# Reading a minibinder's interface with an HRDC domain-containing protein

The starting design is a 94-residue minibinder that lays helices 1 and 3 against a helical face of its target, an HRDC domain-containing protein. Every structure and binding verdict here comes from computation, not experiment.

Target: MKCKVFRLRVDGEYQAEDEEHLNQFLEAVKVHQVHSAFVGAELNYWSVLIYYDEIVQEPVKDSINSALTSEIPLNSMQKKLFDILIKWRDTQAEYENLPAYVVCYNQWIREIVTMPVKTLEDFKKIKGFGERRIKKYGEQILKIMEVYQKIS

Starting design: NSSKSSSSSSSSASVKKLVKEIKRVLAEILKKKSGDDDDDDDDSDDDKRLEKKIKDKFSNVLEASKKSGKSSSEISDELIEAFLKLIIKLYNRR

Predicted complex (target, then binder):
């Protein structure tokens, strides 16, 4: 059992952003209890305390993605891109305070570099990589790949 | 005049190409984020200053890494790490 606190600002410009961030987290964990309190200060907000469990990380998830090591090997450029996108994914997850798999599974990163994904539409070919992830992360991933593909 | 040790020059040229592409992509991102609205003039000047600071930052990282004697691979890793942190910040602020 873990807990986490979210701040939902009641300023209209920030409220939608804060709600989306909370909803992303709620979808990623097993929620047990939620407590909220309004905080009236310079910036009015709801303080939301959530008690939760992480989803069980079975070997059947992307951590079993040793398919990466036992399937068709990545070429030199693909391996570099893969390592960089893993680093991006981990850094992004830290920034958002989300479990890494909520951002992107290792298997999806492998598919991104081997296809390779060249447009936002190409992400739709990756089973399970839904429109929310495409909208939030797709352009970032493409820009990162663009840098590396041109230095080959 | 090219040096006789061209493998060292090839490594340096590869890092310079990386910096060039990072700068180009970051400039592209900044232009897209700021050029989408009914803009105030104040914001436009700040964006151009931010773009210059970003470009100077990566040039300075390259120069500092060369002075410290880091390998081409170490320099590339530092540049990529800086790029990832910045691109994440840019996309998650808006």
């Amino acid at each position: 059992m873990k807990c986490k606190v979210f701040r939902l600002r009641v300023d209209g410009e920030y409220q939608a952003e804060d709600e989306e961030h909370l909803n992303q987290f709620l979808e990623a964990v097993k929620v047990h209890q939620v407590h909220s309190a309004f905080v009236g200060a310079e910036l009015n907000y709801w303080s939301v305390l959530i008690y939760y469990d992480e989803i069980v990380q079975e070997p059947v998830k992307d951590s079993i993605n040793s398919a990466l090591t036992s399937e068709i090997p990545l070429n030199s450029m693909q391996k570099k891109l893969f390592d960089i996108l893993i680093k991006w994914r981990d850094t992004q997850a830290e920034y958002e305070n989300l479990p890494a798999y909520v951002v992107c599974y290792n298997q999806w990163i492998r598919e991104i570099v081997t296809m390779p994904v060249k447009t936002l539409e190409d992400f739709k070919k990756i089973k399970g990589f839904g429109e929310r992830r495409i909208k939030k992360y797709g352009e970032q991933i493409l820009k990162i790949m663009e840098v590396y593909q041109k230095i080959s | 005049n090219s040096s006789k040790s061209s493998s060292s020059s090839s490594s340096s040229a590869s890092v310079k190409k990386l910096v060039k592409e990072i700068k180009r992509v970051l400039a592209e991102i900044l232009k897209k984020k700021s050029g989408d609205d009914d803009d105030d003039d104040d914001d436009s000047d700040d964006d151009k200053r931010l773009e210059k600071k970003i470009k100077d930052k990566f040039s300075n990282v390259l120069e500092a890494s060369k002075k410290s004697g880091k390998s081409s691979s170490e320099i590339s890793d530092e540049l990529i790490e800086a790029f990832l942190k910045l691109i994440i910040k840019l996309y998650n602020r808006r």

Helix 1 runs along target Lys143, Val147 and Ile151, with salt bridges to Glu139, Lys143 and Glu146. Helix 3 covers target Ile84, Trp88, Tyr95 and Ile144. Mutations are always in the binder, and each mutant is compared with the working design, the best so far.

## Glu28→Arg, Ile88→Trp

Is this mutant a predicted gain or loss for binding?

Result: Seemingly a loss. Arg28 trades a salt bridge with target Lys143 for one with Glu146, which binder Arg24 loses. Binder Ile88 touched target Trp88, Thr91, Gln92 and Tyr95; tryptophan keeps only Tyr95, perhaps being too bulky.

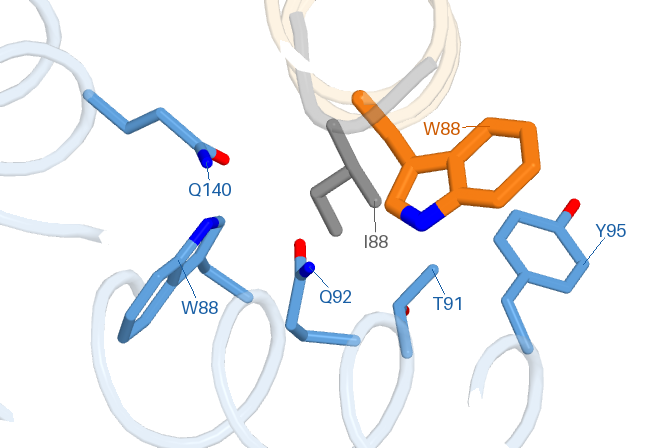
Ile88→Trp near target Trp88, Thr91, Gln92 and Tyr95, with the old side chain gray, the new orange and target residues blue. Here and below, any dashes link polar atoms that lie close in one sampled model; only those that persist from model to model count as bonds in the text.

## Glu21→Leu, Ile29→Thr, Arg93→Met

Is this mutant expected to be less sticky?

Result: Yes, less sticky. Leu21 keeps glutamate's contacts with target Val147 and Lys150 but lacks a charge to complement the lysine. The smaller Thr29 only grazes target Lys143. Loop position 93 makes no lasting contact either way.

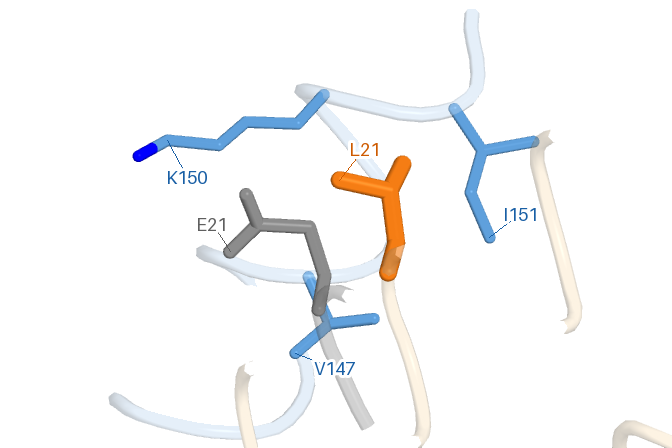
Glu21→Leu beside target Val147, Lys150 and Ile151.

## Phe83→Leu, Ile88→Leu

Is predicted binding worse than the working design's?

Result: Yes, worse. On helix 3, Leu83 keeps target Val147 but loses Ile144, and Leu88 loses target Trp88. Both remain hydrophobic, suggesting that reach and shape matter too.

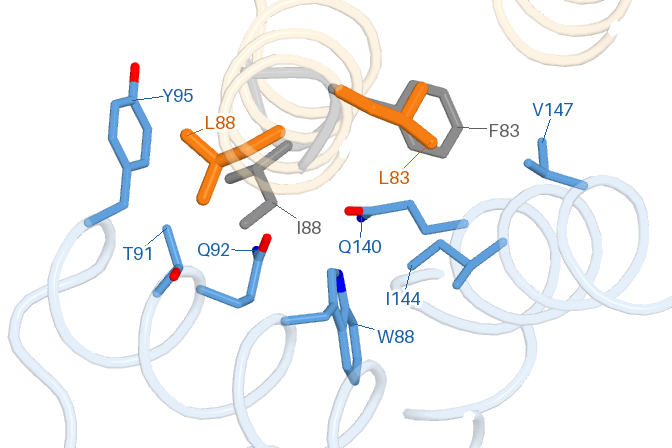
Phe83→Leu and Ile88→Leu with target Trp88, Tyr95, Ile144 and Val147.

## Leu18→Ala, Ile29→Pro, Glu81→Asp

Would these mutations be expected to raise or lower binding?

Result: Lower it sharply. Ala18 still meets target Ile151, Pro29 meets Lys143, and Asp81 keeps the salt bridge to Lys87. However, binder Lys17, Glu21 and Lys32 lose contacts along helix 1, which proline may distort.

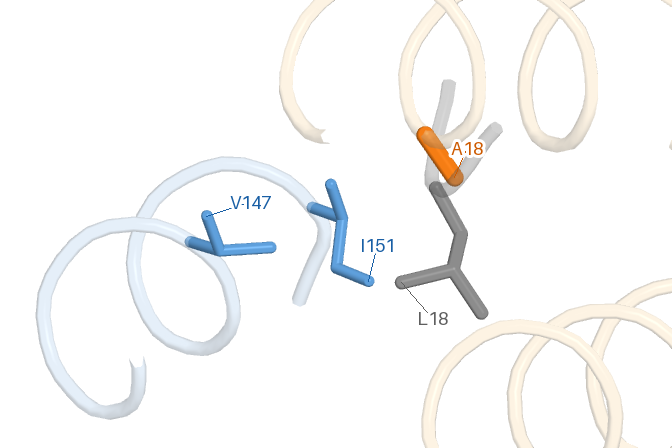
Leu18→Ala beside target Val147 and Ile151.

## Leu18→Met, Glu21→Trp, Ile80→Val

Does this mutant bind better or worse in the model?

Result: Much worse. Met18 holds target Ile151, but Trp21 shifts from Val147 onto Ile151, possibly crowding out binder Lys17, which loses its contacts. The shorter Val80 no longer reaches target Tyr148.

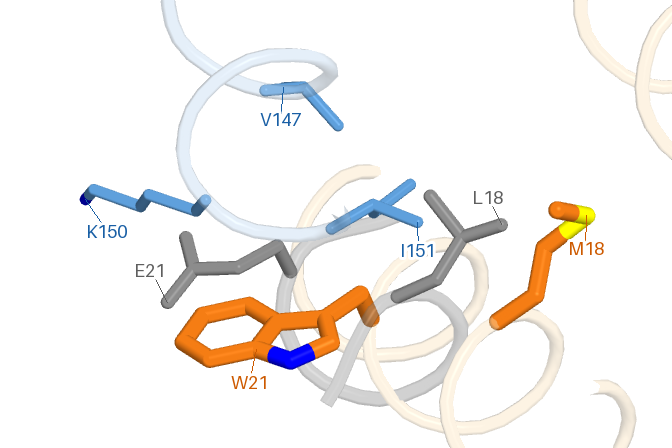
Leu18→Met and Glu21→Trp near target Val147, Lys150 and Ile151.

## Lys17→Tyr, Glu21→Asp, Leu84→Lys

What is the predicted consequence for binding?

Result: Greatly reduced binding. The mutant cannot be placed reliably, so its contacts are unknown. Binder Leu84 sat among target Ile84, Lys87, Trp88 and Ile144, a largely hydrophobic patch that plausibly resists lysine. The mutations facing target Lys150 may also contribute.

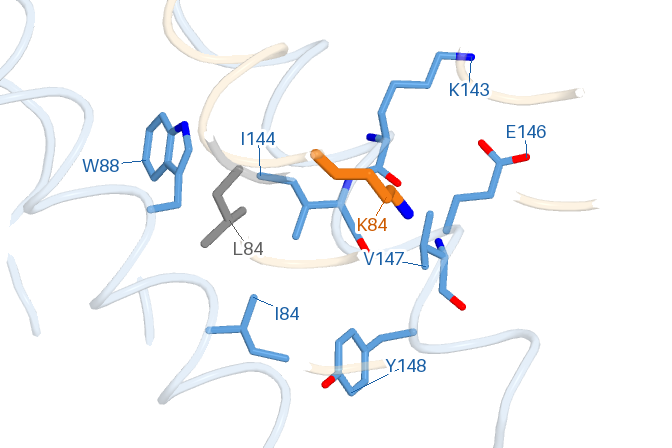
Leu84→Lys, overlaid on the earlier design's pose, near target Ile84, Trp88 and Ile144.

## Ile87→Leu, Tyr91→Pro

Do these mutations make for a predicted gain or loss?

Result: Seemingly a wash, so the starting design stays. Leu87 keeps target Ile144 and adds Gln140, while Pro91 loses tyrosine's contact with Glu139 and only brushes Gln140. Proline may be tolerable this near the end of helix 3.

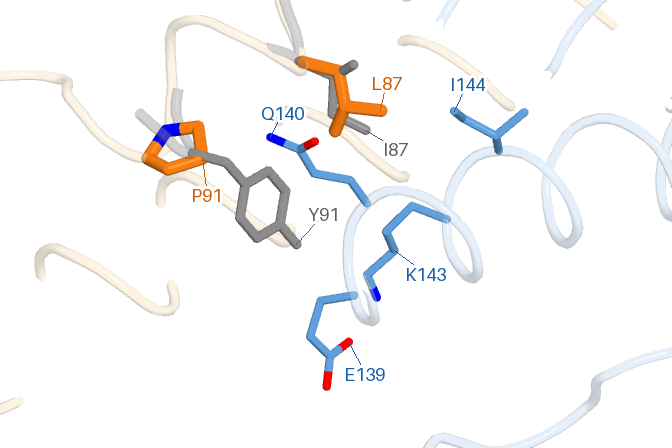
Ile87→Leu and Tyr91→Pro beside target Glu139, Gln140 and Ile144.

## Leu18→Phe, Ile22→Glu, Arg24→His

Does the modelled binder become less sticky?

Result: Yes, far less. None of these helix 1 positions holds onto the target: the Ile151 contact at 18 and the Glu146 salt bridge at 24 disappear. Glu22 puts charge where isoleucine skimmed target Val147, which may help dislodge the helix.

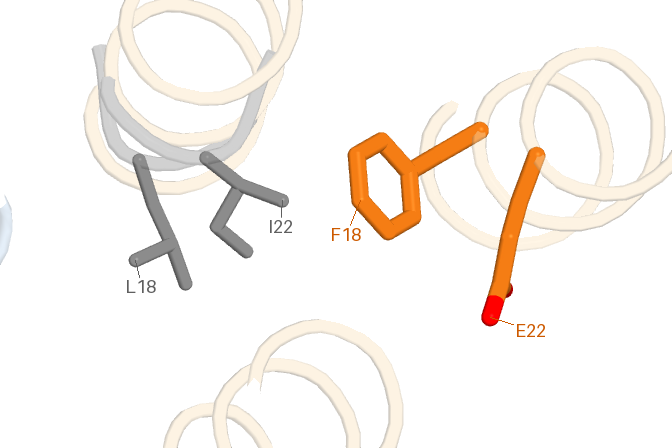
Leu18→Phe and Ile22→Glu, with the earlier binder overlaid on the new pose and no target residues drawn.

## Val25→Asp, Ile29→Tyr, Tyr91→Leu

Is this mutant predicted to bind worse than the working design?

Result: Yes, far worse, with no dependable binding arrangement. Val25 lay against target Lys143 and Val147, so burying aspartate there is a plausible cause. The effects of Tyr29 and Leu91 cannot be separated from it.

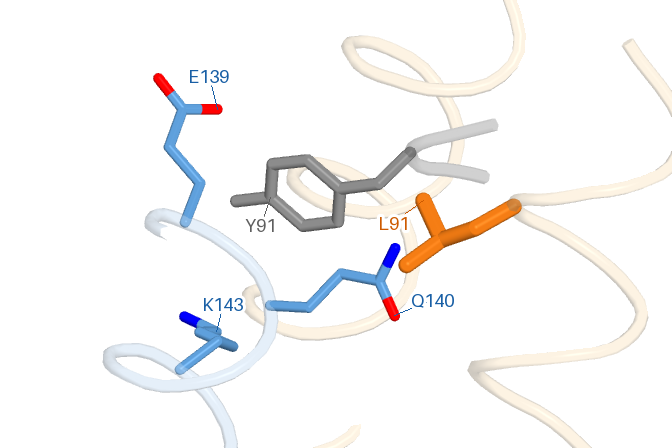
Tyr91→Leu near target Glu139, Gln140 and Lys143.

## Lys17→Leu, Phe83→Met, Leu84→Ile

Should these mutations raise or lower predicted binding?

Result: Raise it, and this mutant becomes the working design. Leu17 gives up a hydrogen bond to the backbone of target Lys150 but offers Ile151 a hydrophobic partner. Flexible Met83 retains target Ile144 and Val147. Binder Ile84 keeps target Lys87 and Trp88 while losing Ile84 and Ile144. With contacts mostly lost, the gain has no clear explanation.

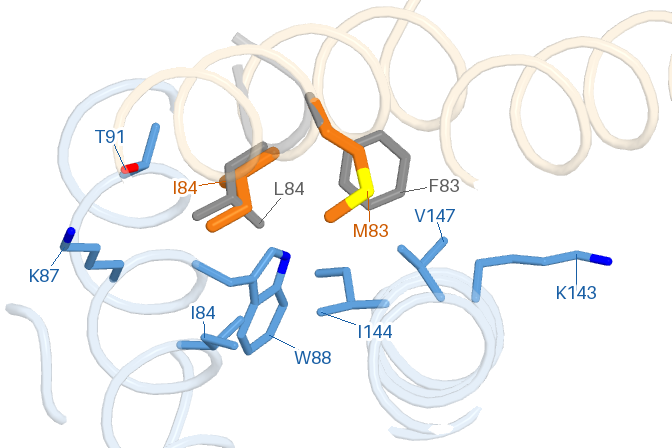
Phe83→Met and Leu84→Ile with target Lys87, Trp88, Ile144 and Val147.

## Ile22→Leu, Ile84→Leu

Is modelled binding better or worse with this pair?

Result: Much worse. Leu22 makes fuller contact with target Val147, Leu84 regains target Ile84 and Ile144, and binder Glu81 recovers its salt bridge to Lys87. These added contacts do not account for the drop.

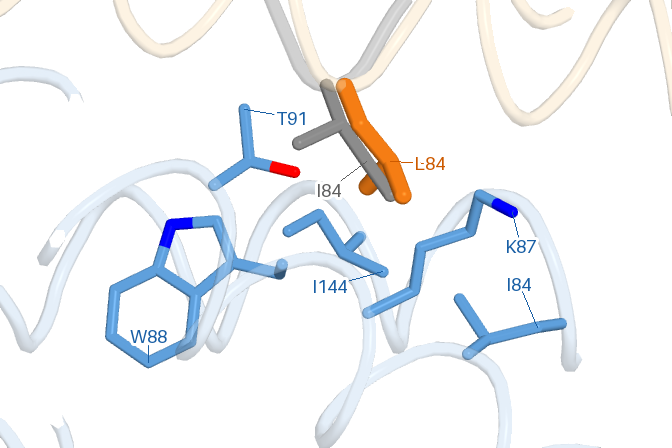
Ile84→Leu among target Ile84, Lys87, Trp88 and Ile144.

## Phe58→Leu, Ile80→Phe

How is binding expected to change?

Result: It is enhanced, and both mutations join the working design. Binder Ile80 touched only target Ile84; phenylalanine also reaches Val147, Tyr148 and Ile151, apparently filling a hydrophobic hollow. Binder Glu81 regains its salt bridge, and Tyr91 hydrogen-bonds to target Glu139. Position 58, on helix 2, stays off the interface but could contribute indirectly.

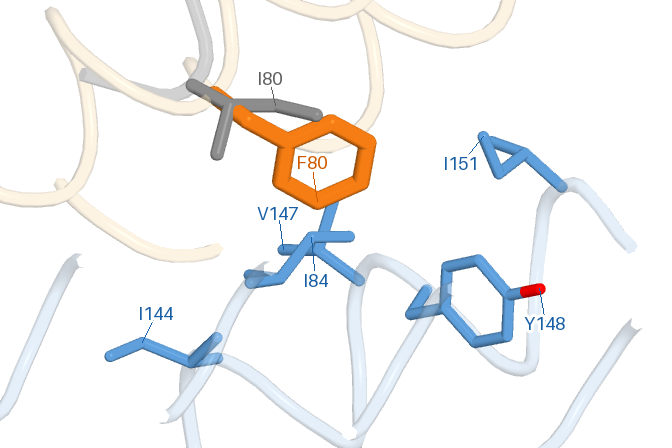
Ile80→Phe among target Ile84, Val147, Tyr148 and Ile151.

## Ser14→Lys, Ile87→Leu

Is this pair a computed gain or loss for binding?

Result: Seemingly neither, so it is not kept. Lys14 just reaches target Ile151, where serine made no lasting contact. Leu87 exchanges target Gln140 for Ile144, apparently an even trade.

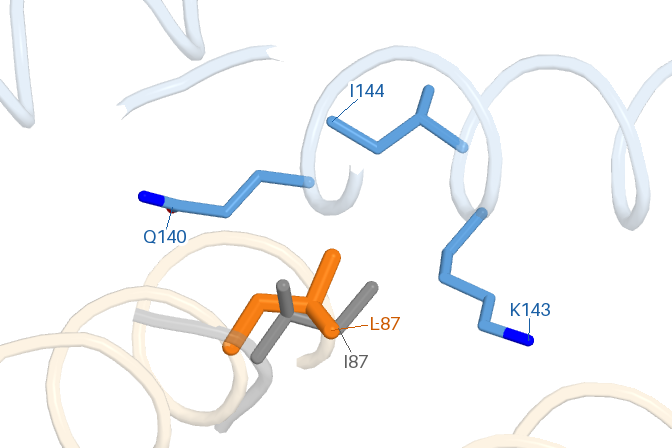
Ile87→Leu near target Gln140, Lys143 and Ile144.

## Leu17→Trp, Leu18→Ile

Is the binder predicted to lose stickiness?

Result: Yes, a great deal. Both leucines rested on target Ile151; Ile18 still does, but Trp17 comes away. Binder Glu21 also loses target Lys150, hinting that this part of helix 1 seats poorly.

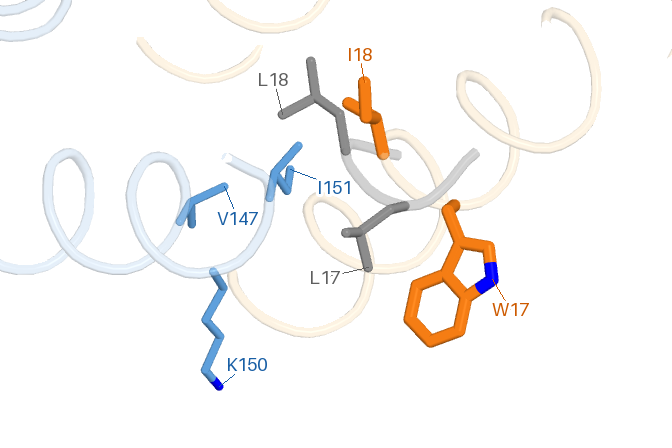
Leu17→Trp and Leu18→Ile beside target Val147, Lys150 and Ile151.

## Leu18→Tyr, Ile22→Trp, Arg94→Lys

Is computed binding worse than the working design's?

Result: Yes, far worse. Tyr18 keeps target Ile151, and Lys94, like arginine, only skims target Glu17. Trp22 takes up target Ile144 and Val147 while binder Met83 loses both, suggesting that the large ring displaces it.

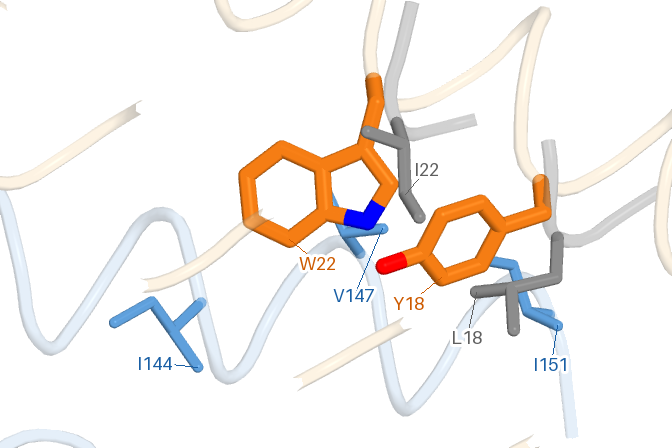
Leu18→Tyr and Ile22→Trp near target Ile144, Val147 and Ile151.

## What the target favors

The best design carries Lys17→Leu, Phe58→Leu, Ile80→Phe, Phe83→Met and Leu84→Ile. It has a confidently modelled interface and is predicted to bind better than the starting design.

Final design: NSSKSSSSSSSSASVKLLVKEIKRVLAEILKKKSGDDDDDDDDSDDDKRLEKKIKDKLSNVLEASKKSGKSSSEISDELFEAMIKLIIKLYNRR

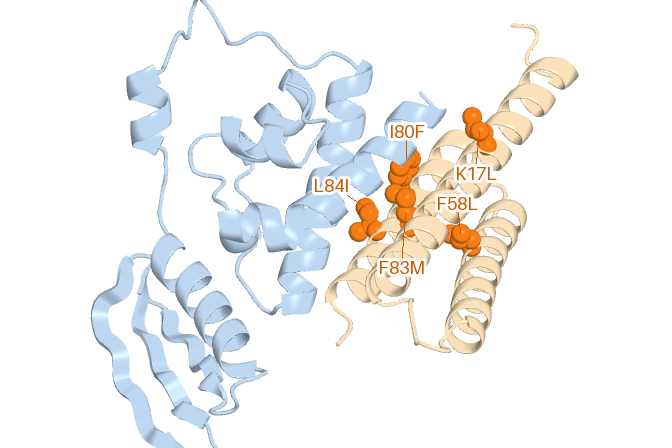
The final complex, with the target pale blue, the binder pale orange and side chains that differ from the start as orange spheres.

Because mutations came in groups, individual preferences are inferences. On helix 3, the predictions favor well-fitted hydrophobic side chains: aromatic Phe80 against target Ile84, Val147, Tyr148 and Ile151, Met83 across Ile144 and Val147, and isoleucines at 84 and 88 against Trp88. Position 87 accepts either isoleucine or leucine.

On helix 1, they favor leucines at 17 and 18 against target Ile151 and compact hydrophobic residues at 22, 25 and 29. Around these, binder Arg24, Glu28, Lys32 and Glu81 pair with oppositely charged target Glu146, Lys143, Glu139 and Lys87.

The predictions argue against charge at binder positions 22, 25 or 84, proline within helix 1, and tryptophan at 17, 21, 22 or 88. Every mutant that replaced Leu18 or Ile22 fared far worse, so both are best left in place.